# Designing a minibinder for the glycine cleavage system H protein

A tryptophan on a β-strand is the most distinctive residue of this site on the glycine cleavage system H protein. A valine and a proline continue the nonpolar surface beside it, which leads on to a pair of threonines and a rim rich in lysines.

Target sequence: MGVVRGCEVPEDLLYNIDNNVWIRKESDGTATVGLTSYACSLAGQIVSYTPKKVGKAVKKDKSCATVESGKWVGPAKTPVSGEVVATNDAVAAKPGLINEDPYGEGWLVKIKPDDWDGETGDLKTGGDALAAFEAKMDSDGFGGC

Starting binder, 63 residues: DEEIYFYSLSDLDEPMDLREYLEDYYGDSMEDFVEHVEEMISKMSPEKARALRRQLRRFLEEQ

In silico complex, binder last:
């Protein structure tokens, strides 16, 4: 488990650093998307979750779900284009699960990717992701989780 | 009356209005977008729901 300023950053996930999301390809060819622990620290307590519905298309760097916390509402932007194949009923019942377990039970959507190899080249993982998150935290003026 | 703004985690200092959020949403149709926003409204506090519903109505009249 990687850690940057107290924020967990699993080293075996792919990250879009700027959009503050992770993605994991599953053995069945689908991919799971979620917010990072850093995203959750920036957002605060999440109180609502509105994913795009199963069967809908998503486009790389566009919304796959909307989350609400406190005063503001924002998109979670998918790292890859594809079709939504699952939404998270546990999160629908308890949006705070995103804050509690962002890399496990708190996932946002599962997608069938259109072109995994063609769209994941700009994503970061391992030590490169840790370094990039630290740089983003500096740029954001963020002291730590 | 407060207005609901949308924020990307890539830029928490630049709010998006409904038109900018529509562009980010990347939906199949205006009806698809409206359905998504109405589902969001159903999950919000009464104050936020009233504000966003008013914004959505105004947005649709301008189309």
């Amino acid at each position: 488990m990687g850690v940057v300023r107290g924020c967990e950053v699993p080293e075996d996930l792919l990250y879009n650093i700027d959009n503050n999301v992770w993605i994991r390809k599953e053995s069945d060819g689908t991919a799971t998307v979620g917010l990072t622990s850093y995203a959750c620290s920036l957002a605060g307590q999440i109180v609502s979750y509105t994913p795009k519905k199963v069967g809908k298309a998503v486009k790389k760097d566009k919304s796959c779900a909307t989350v609400e916390s406190g005063k503001w509402v924002g998109p979670a932007k998918t790292p890859v284009s594809g079709e939504v194949v699952a939404t998270n009923d546990a999160v629908a019942a308890k949006p705070g699960l995103i804050n509690e377990d962002p890399y496990g039970e708190g996932w946002l959507v599962k997608i069938k990717p259109d072109d995994w190899d063609g769209e994941t080249g700009d994503l970061k993982t391992g030590g490169d992701a840790l370094a990039a998150f630290e740089a983003k935290m500096d740029s954001d003026g963020f002291g730590g989780c | 009356d407060e207005e609901i703004y949308f924020y990307s985690l890539s830029d928490l200092d630049e709010p998006m209005d409904l038109r900018e959020y529509l562009e980010d949403y990347y939906g199949d149709s205006m009806e698809d977008f409206v359905e998504h926003v109405e589902e969001m409204i159903s999950k919000m506090s009464p104050e936020k729901a009233r504000a966003l519903r008013r914004q959505l109505r105004r947005f649709l009249e301008e189309q």

Nothing here has been measured: the structures and the binding outcomes are all computed predictions.

The binder's opening loop lies along target Trp72 and Val73. Helix 1 covers target Pro75, helix 2 crosses target Thr50 and Thr66, and helix 3 reaches target Glu68. Each mutant is made from the current lead, initially the starting design.

## The lysine rim and the helix 2 face

The first mutant changes tyrosine 26 to phenylalanine and glycine 27 to phenylalanine, just after helix 1, and is predicted to weaken binding greatly. Phe26 keeps its backbone hydrogen bond to target Lys52 but leaves target Lys62. Phe27 rests against target Lys52, while binder Ser8 loses its hydrogen bond to target Lys77.

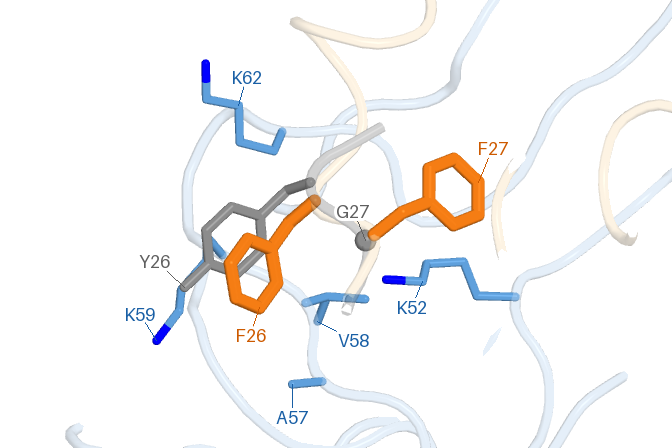
Tyrosine 26 and glycine 27 to phenylalanine, with old side chains gray, new ones orange, and target residues, including Lys52, Lys59 and Lys62, blue. Each close-up shows one of several predicted models, with close polar atoms joined by dashes; the discussion ignores those that don't recur across predictions.

Pairing tyrosine 26 to phenylalanine with lysine 43 to arginine is also predicted to impair binding severely. Arg43 in helix 2 preserves the bond to the backbone of target Tyr49. Binder residues 24 and 26 lose their backbone bonds to target Ser63 and Lys52 respectively, suggesting a looser fit at the rim.

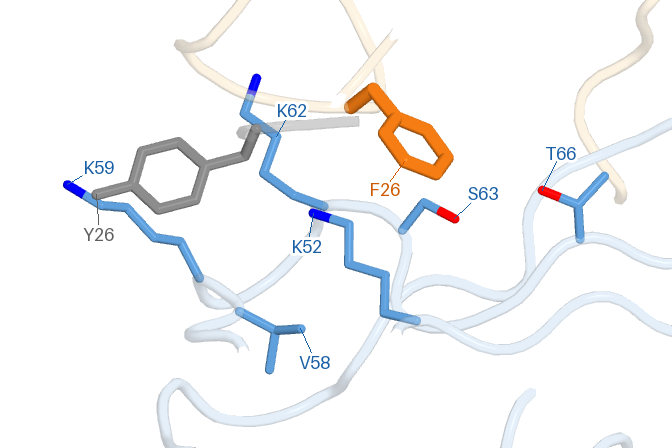
Tyrosine 26 to phenylalanine, near target Lys52, Lys59, Lys62 and Ser63.

Changing serine 10 to glutamate and glutamate 39 to asparagine is predicted to weaken binding sharply, and the binder cannot be placed reliably. Ser10 sits against target Asp18, which might repel a glutamate. Neutral asparagine also cannot replace the salt bridge from helix 2 to target Lys53.

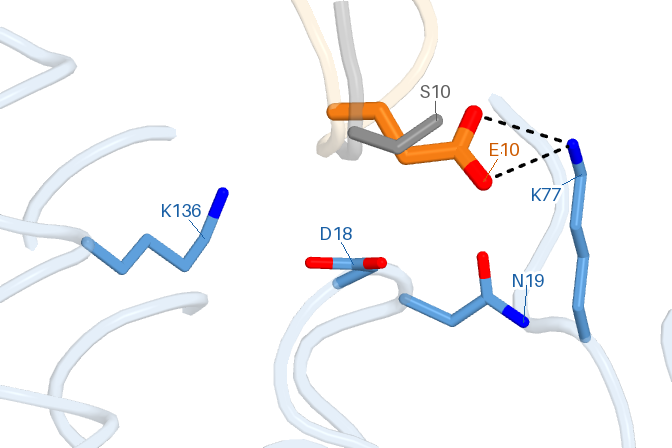
Serine 10 to glutamate, near target Asp18, Asn19, Lys77 and Lys136.

The next mutant combines isoleucine 4 to aspartate, glutamate 35 to histidine, histidine 36 to phenylalanine and lysine 48 to tyrosine. Predicted binding is much weaker, with no dependable model of the complex. The new side chains cannot reproduce the His36 hydrogen bond to target Thr66 or the Lys48 salt bridge to target Glu68, and either loss could contribute.

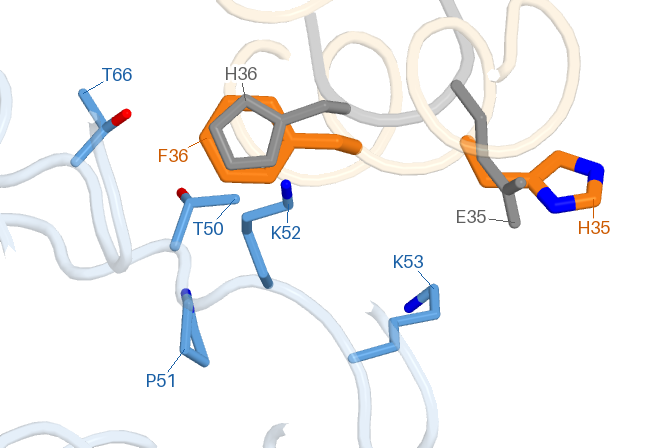
Histidine 36 to phenylalanine and glutamate 35 to histidine, overlaid on the earlier pose near target Thr50, Lys53 and Thr66.

## The opening loop and helix 1

Together, tyrosine 7 to methionine, serine 10 to phenylalanine, glycine 27 to alanine and lysine 48 to arginine are predicted to impair binding. Met7 retains tyrosine's contacts, Phe10 reaches target Asn19 and Lys136, and Arg48 bonds to the backbone of target Gly70 and Lys71. These additions apparently fail to offset other effects, such as Ser8 releasing target Lys77 and Asp24 leaving target Pro75.

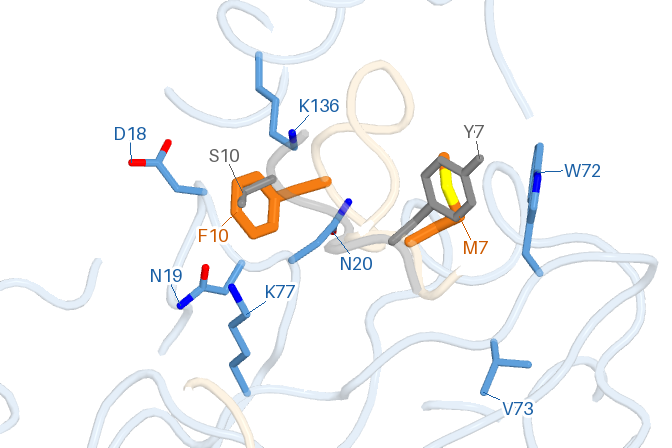
Serine 10 to phenylalanine and tyrosine 7 to methionine, near target Asp18, Asn19, Trp72 and Val73.

Changing tyrosine 5 to lysine leaves predicted binding essentially unchanged. Either residue only grazes target Val73, and a few new contacts elsewhere bring no clear benefit. The starting design remains the current lead.

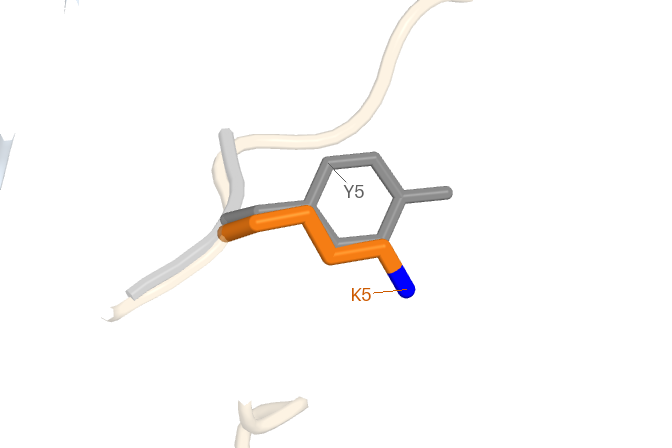
Tyrosine 5 to lysine, with no target residue close enough to draw.

A mutant with tyrosine 7 to glutamine, tyrosine 21 to phenylalanine, aspartate 24 to lysine and glutamate 35 to lysine is predicted to weaken binding greatly. The binder shifts, and residue 7 no longer lies against target Trp72. Reversing the charge at binder position 24 removes the salt bridge to target Lys77, and the backbone bond to target Ser63 goes too.

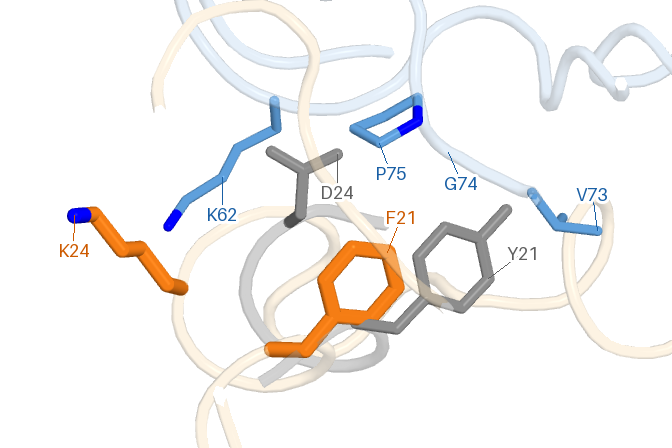
Aspartate 24 to lysine and tyrosine 21 to phenylalanine, with the old binder overlaid on the new pose near target Lys62 and Pro75.

Serine 8 to tryptophan, aspartate 24 to tyrosine, tyrosine 25 to leucine and glutamate 35 to tyrosine are jointly predicted to impair binding severely. The binder's placement becomes uncertain. Ser8 and Asp24, the small polar partners of target Lys77, both become bulky rings that may not fit.

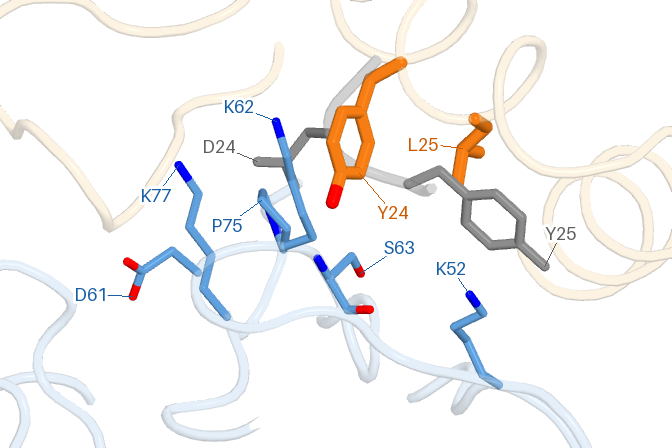
Aspartate 24 to tyrosine and tyrosine 25 to leucine, overlaid on the earlier pose near target Lys52, Ser63 and Lys77.

Changing serine 10 to alanine and tyrosine 26 to glycine is predicted to strengthen binding, and this mutant becomes the current lead. Ala10 adds a hydrogen bond between its backbone and that of target Asp18. Gly26 gives up most of tyrosine's contact with the lysine rim, but its flexibility may ease the turn after helix 1. The two effects cannot be separated.

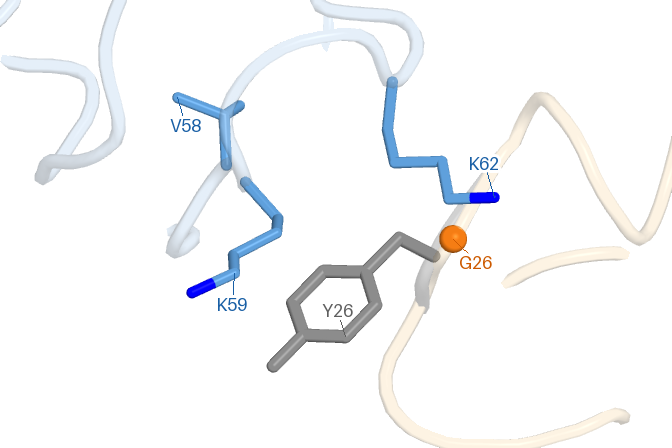
Tyrosine 26 to glycine, near target Val58, Lys59 and Lys62.

On its own, tyrosine 21 to phenylalanine is predicted to improve binding, and it is carried forward. The ring loses its hydrogen bond to target Thr66 but stays against that residue and target Pro75, which binder Met16 now touches too. A buried hydroxyl must shed water, and perhaps this bond does not repay the cost. The same change appears in an earlier, poorly ranked mutant, so a group's outcome need not describe each member.

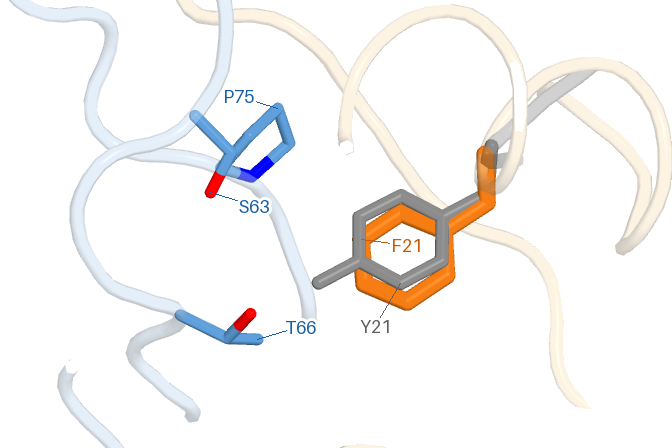
Tyrosine 21 to phenylalanine, near target Ser63, Thr66 and Pro75.

## The nonpolar patch and the threonine pair

Combining leucine 9 to isoleucine, alanine 10 to glutamine, methionine 16 to glutamate and aspartate 28 to glutamate, all in loops, is predicted to weaken binding. Ile9 touches more of the target, but Gln10 loses the backbone bond to target Asp18. Charged Glu16 leaves the nonpolar ring of target Pro75, and Glu28 drops aspartate's salt bridge to target Lys52.

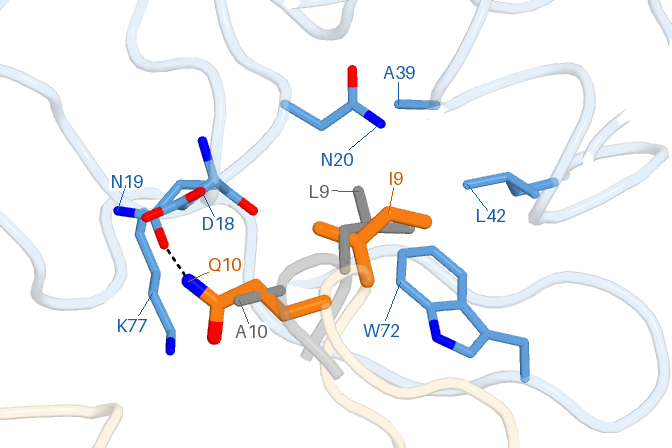
Leucine 9 to isoleucine and alanine 10 to glutamine, near target Asp18, Asn20, Leu42 and Trp72.

With phenylalanine 6 to methionine, alanine 10 to leucine, phenylalanine 21 to methionine and methionine 40 to arginine, predicted binding weakens drastically. No trustworthy arrangement emerges. Possible causes include removing the rings that cover target Val73 and Pro75, and burying a charge where Met40 meets target Thr50 and Thr66.

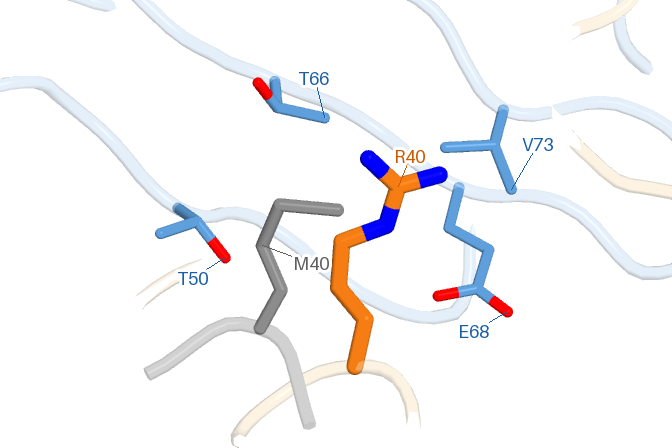
Methionine 40 to arginine, near target Thr50, Thr66, Glu68 and Val73.

Leucine 9 to glycine, alanine 10 to valine, phenylalanine 21 to tyrosine and glutamate 23 to histidine are together predicted to impair binding greatly. Lacking a side chain, Gly9 cannot fill leucine's place against target Asn20 and Ala39, and Val10 leaves target Asp18. Tyr21 regains its bond to target Thr66, while His23 keeps a backbone bond to target Lys62.

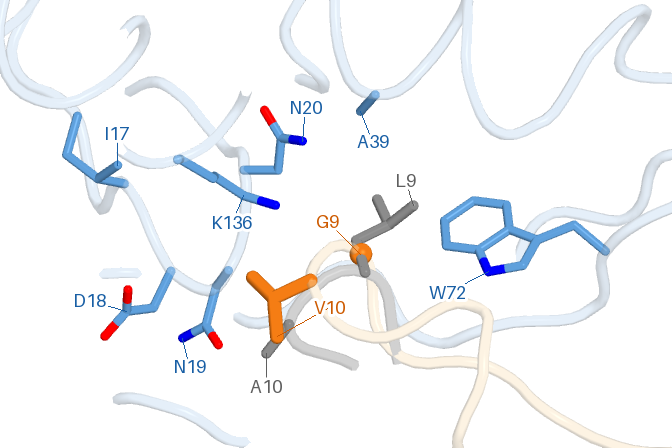
Leucine 9 to glycine and alanine 10 to valine, near target Asp18, Asn20, Ala39 and Trp72.

The single change of methionine 16 to valine is predicted to weaken binding. The shorter, branched side chain no longer reaches target Pro75. Binder Ala10 and Met44 also part from target Asp18 and Val73 respectively, suggesting that methionine helps position other parts of the binder.

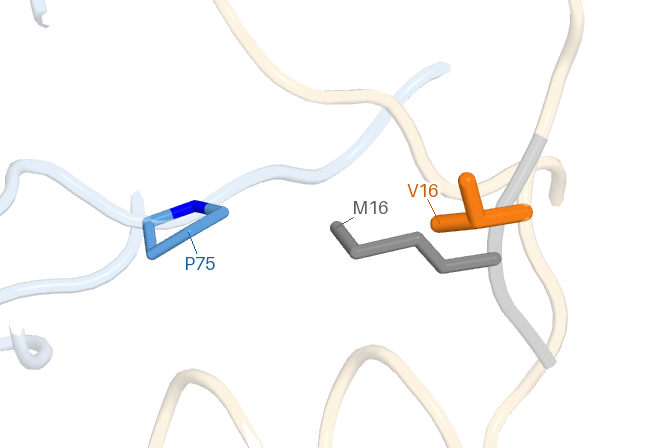
Methionine 16 to valine, near target Pro75.

Changing histidine 36 to alanine is predicted to impair binding severely. From helix 2, histidine lies against target Thr50 and hydrogen bonds to target Thr66, whereas alanine merely brushes the former. A polar ring seems well suited to threonines, which offer both a methyl and a hydroxyl.

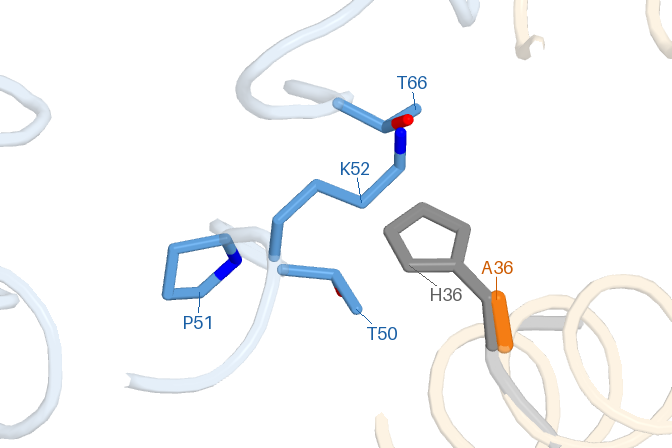
Histidine 36 to alanine, near target Thr50, Lys52 and Thr66.

## The tryptophan strand and the charged edges

The next mutant carries phenylalanine 6 to arginine, tyrosine 7 to glycine, glutamate 23 to aspartate and glutamate 35 to tryptophan. It is predicted to weaken binding sharply. The binder shifts, and residues 6 and 7 lose their hold on target Trp72 and Val73, including the backbone pairing. Glycine's flexibility may make that pairing harder to maintain.

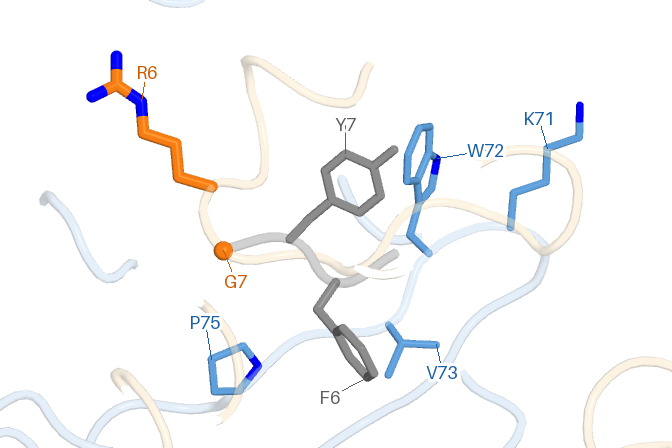
Tyrosine 7 to glycine and phenylalanine 6 to arginine, near target Trp72, Val73 and Pro75.

Aspartate 24 to alanine, tyrosine 25 to aspartate, methionine 40 to isoleucine and lysine 48 to arginine are jointly predicted to strengthen binding, and all enter the current lead. Ala24 gives up the salt bridge to target Lys77 but keeps its backbone bond to target Ser63, while Asp25 gains a salt bridge to target Lys52. Ile40 still covers the threonine pair, and Arg48 still pairs with target Glu68. Better charge matching at the rim is plausible, though no change is isolated.

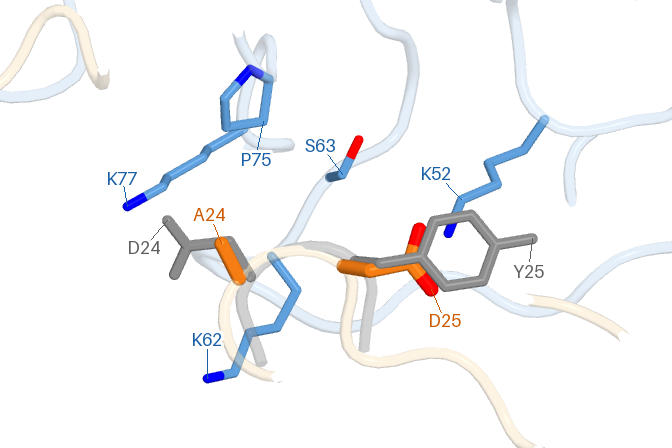
Aspartate 24 to alanine and tyrosine 25 to aspartate, near target Lys52, Ser63 and Lys77.

Changing tyrosine 7 to threonine and leucine 12 to arginine is predicted to impair binding. Thr7 keeps the backbone pairing with target Val73, but Arg12 and binder Leu9 both lose contact with target Trp72. A charged side chain may disturb this nonpolar cluster, as may the loss of tyrosine's ring.

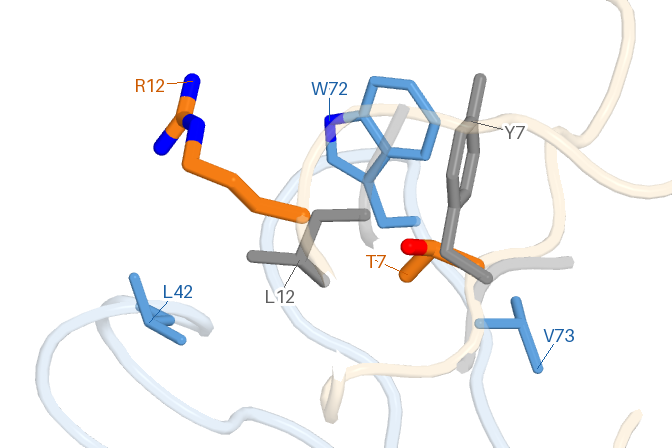
Tyrosine 7 to threonine and leucine 12 to arginine, near target Leu42, Trp72 and Val73.

## The whole interface

The best design carries Ala10, Phe21, Ala24, Asp25, Gly26, Ile40 and Arg48. Its interface is confidently modelled, and it is predicted to bind far better than the starting design.

Final sequence: DEEIYFYSLADLDEPMDLREFLEADGGDSMEDFVEHVEEIISKMSPERARALRRQLRRFLEEQ

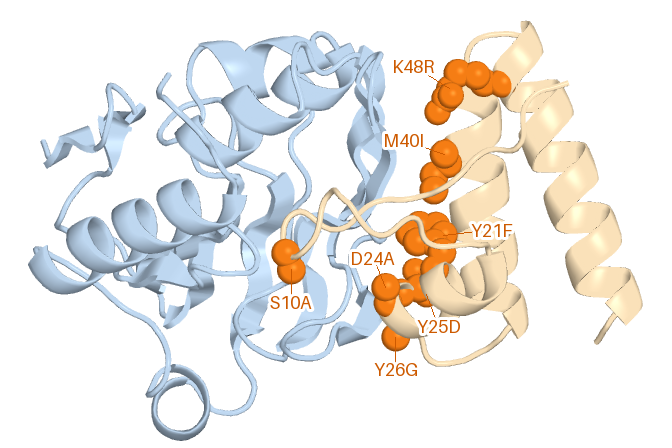
The final complex, with the target pale blue, the binder pale orange, and side chains that differ from the start as orange spheres.

The predictions favor a nonpolar opening loop, with Phe6, Tyr7, Leu9 and Leu12 gathered around target Trp72 and Val73, and the backbone of residue 7 paired with that strand. Single changes give the clearest guidance: methionine over valine at binder position 16 and phenylalanine over tyrosine at 21, both against target Pro75, and histidine over alanine at 36, spanning target Thr50 and Thr66.

Grouped changes suggest, less firmly, small residues at binder positions 10, 24 and 26, an acid at 25 for target Lys52, a nonpolar side chain at 40, and a base at 48 for target Glu68. The predictions disfavor mutants that strip the loop's nonpolar side chains, add bulk at 10 or 24, or put charges at 6, 12, 16 or 40.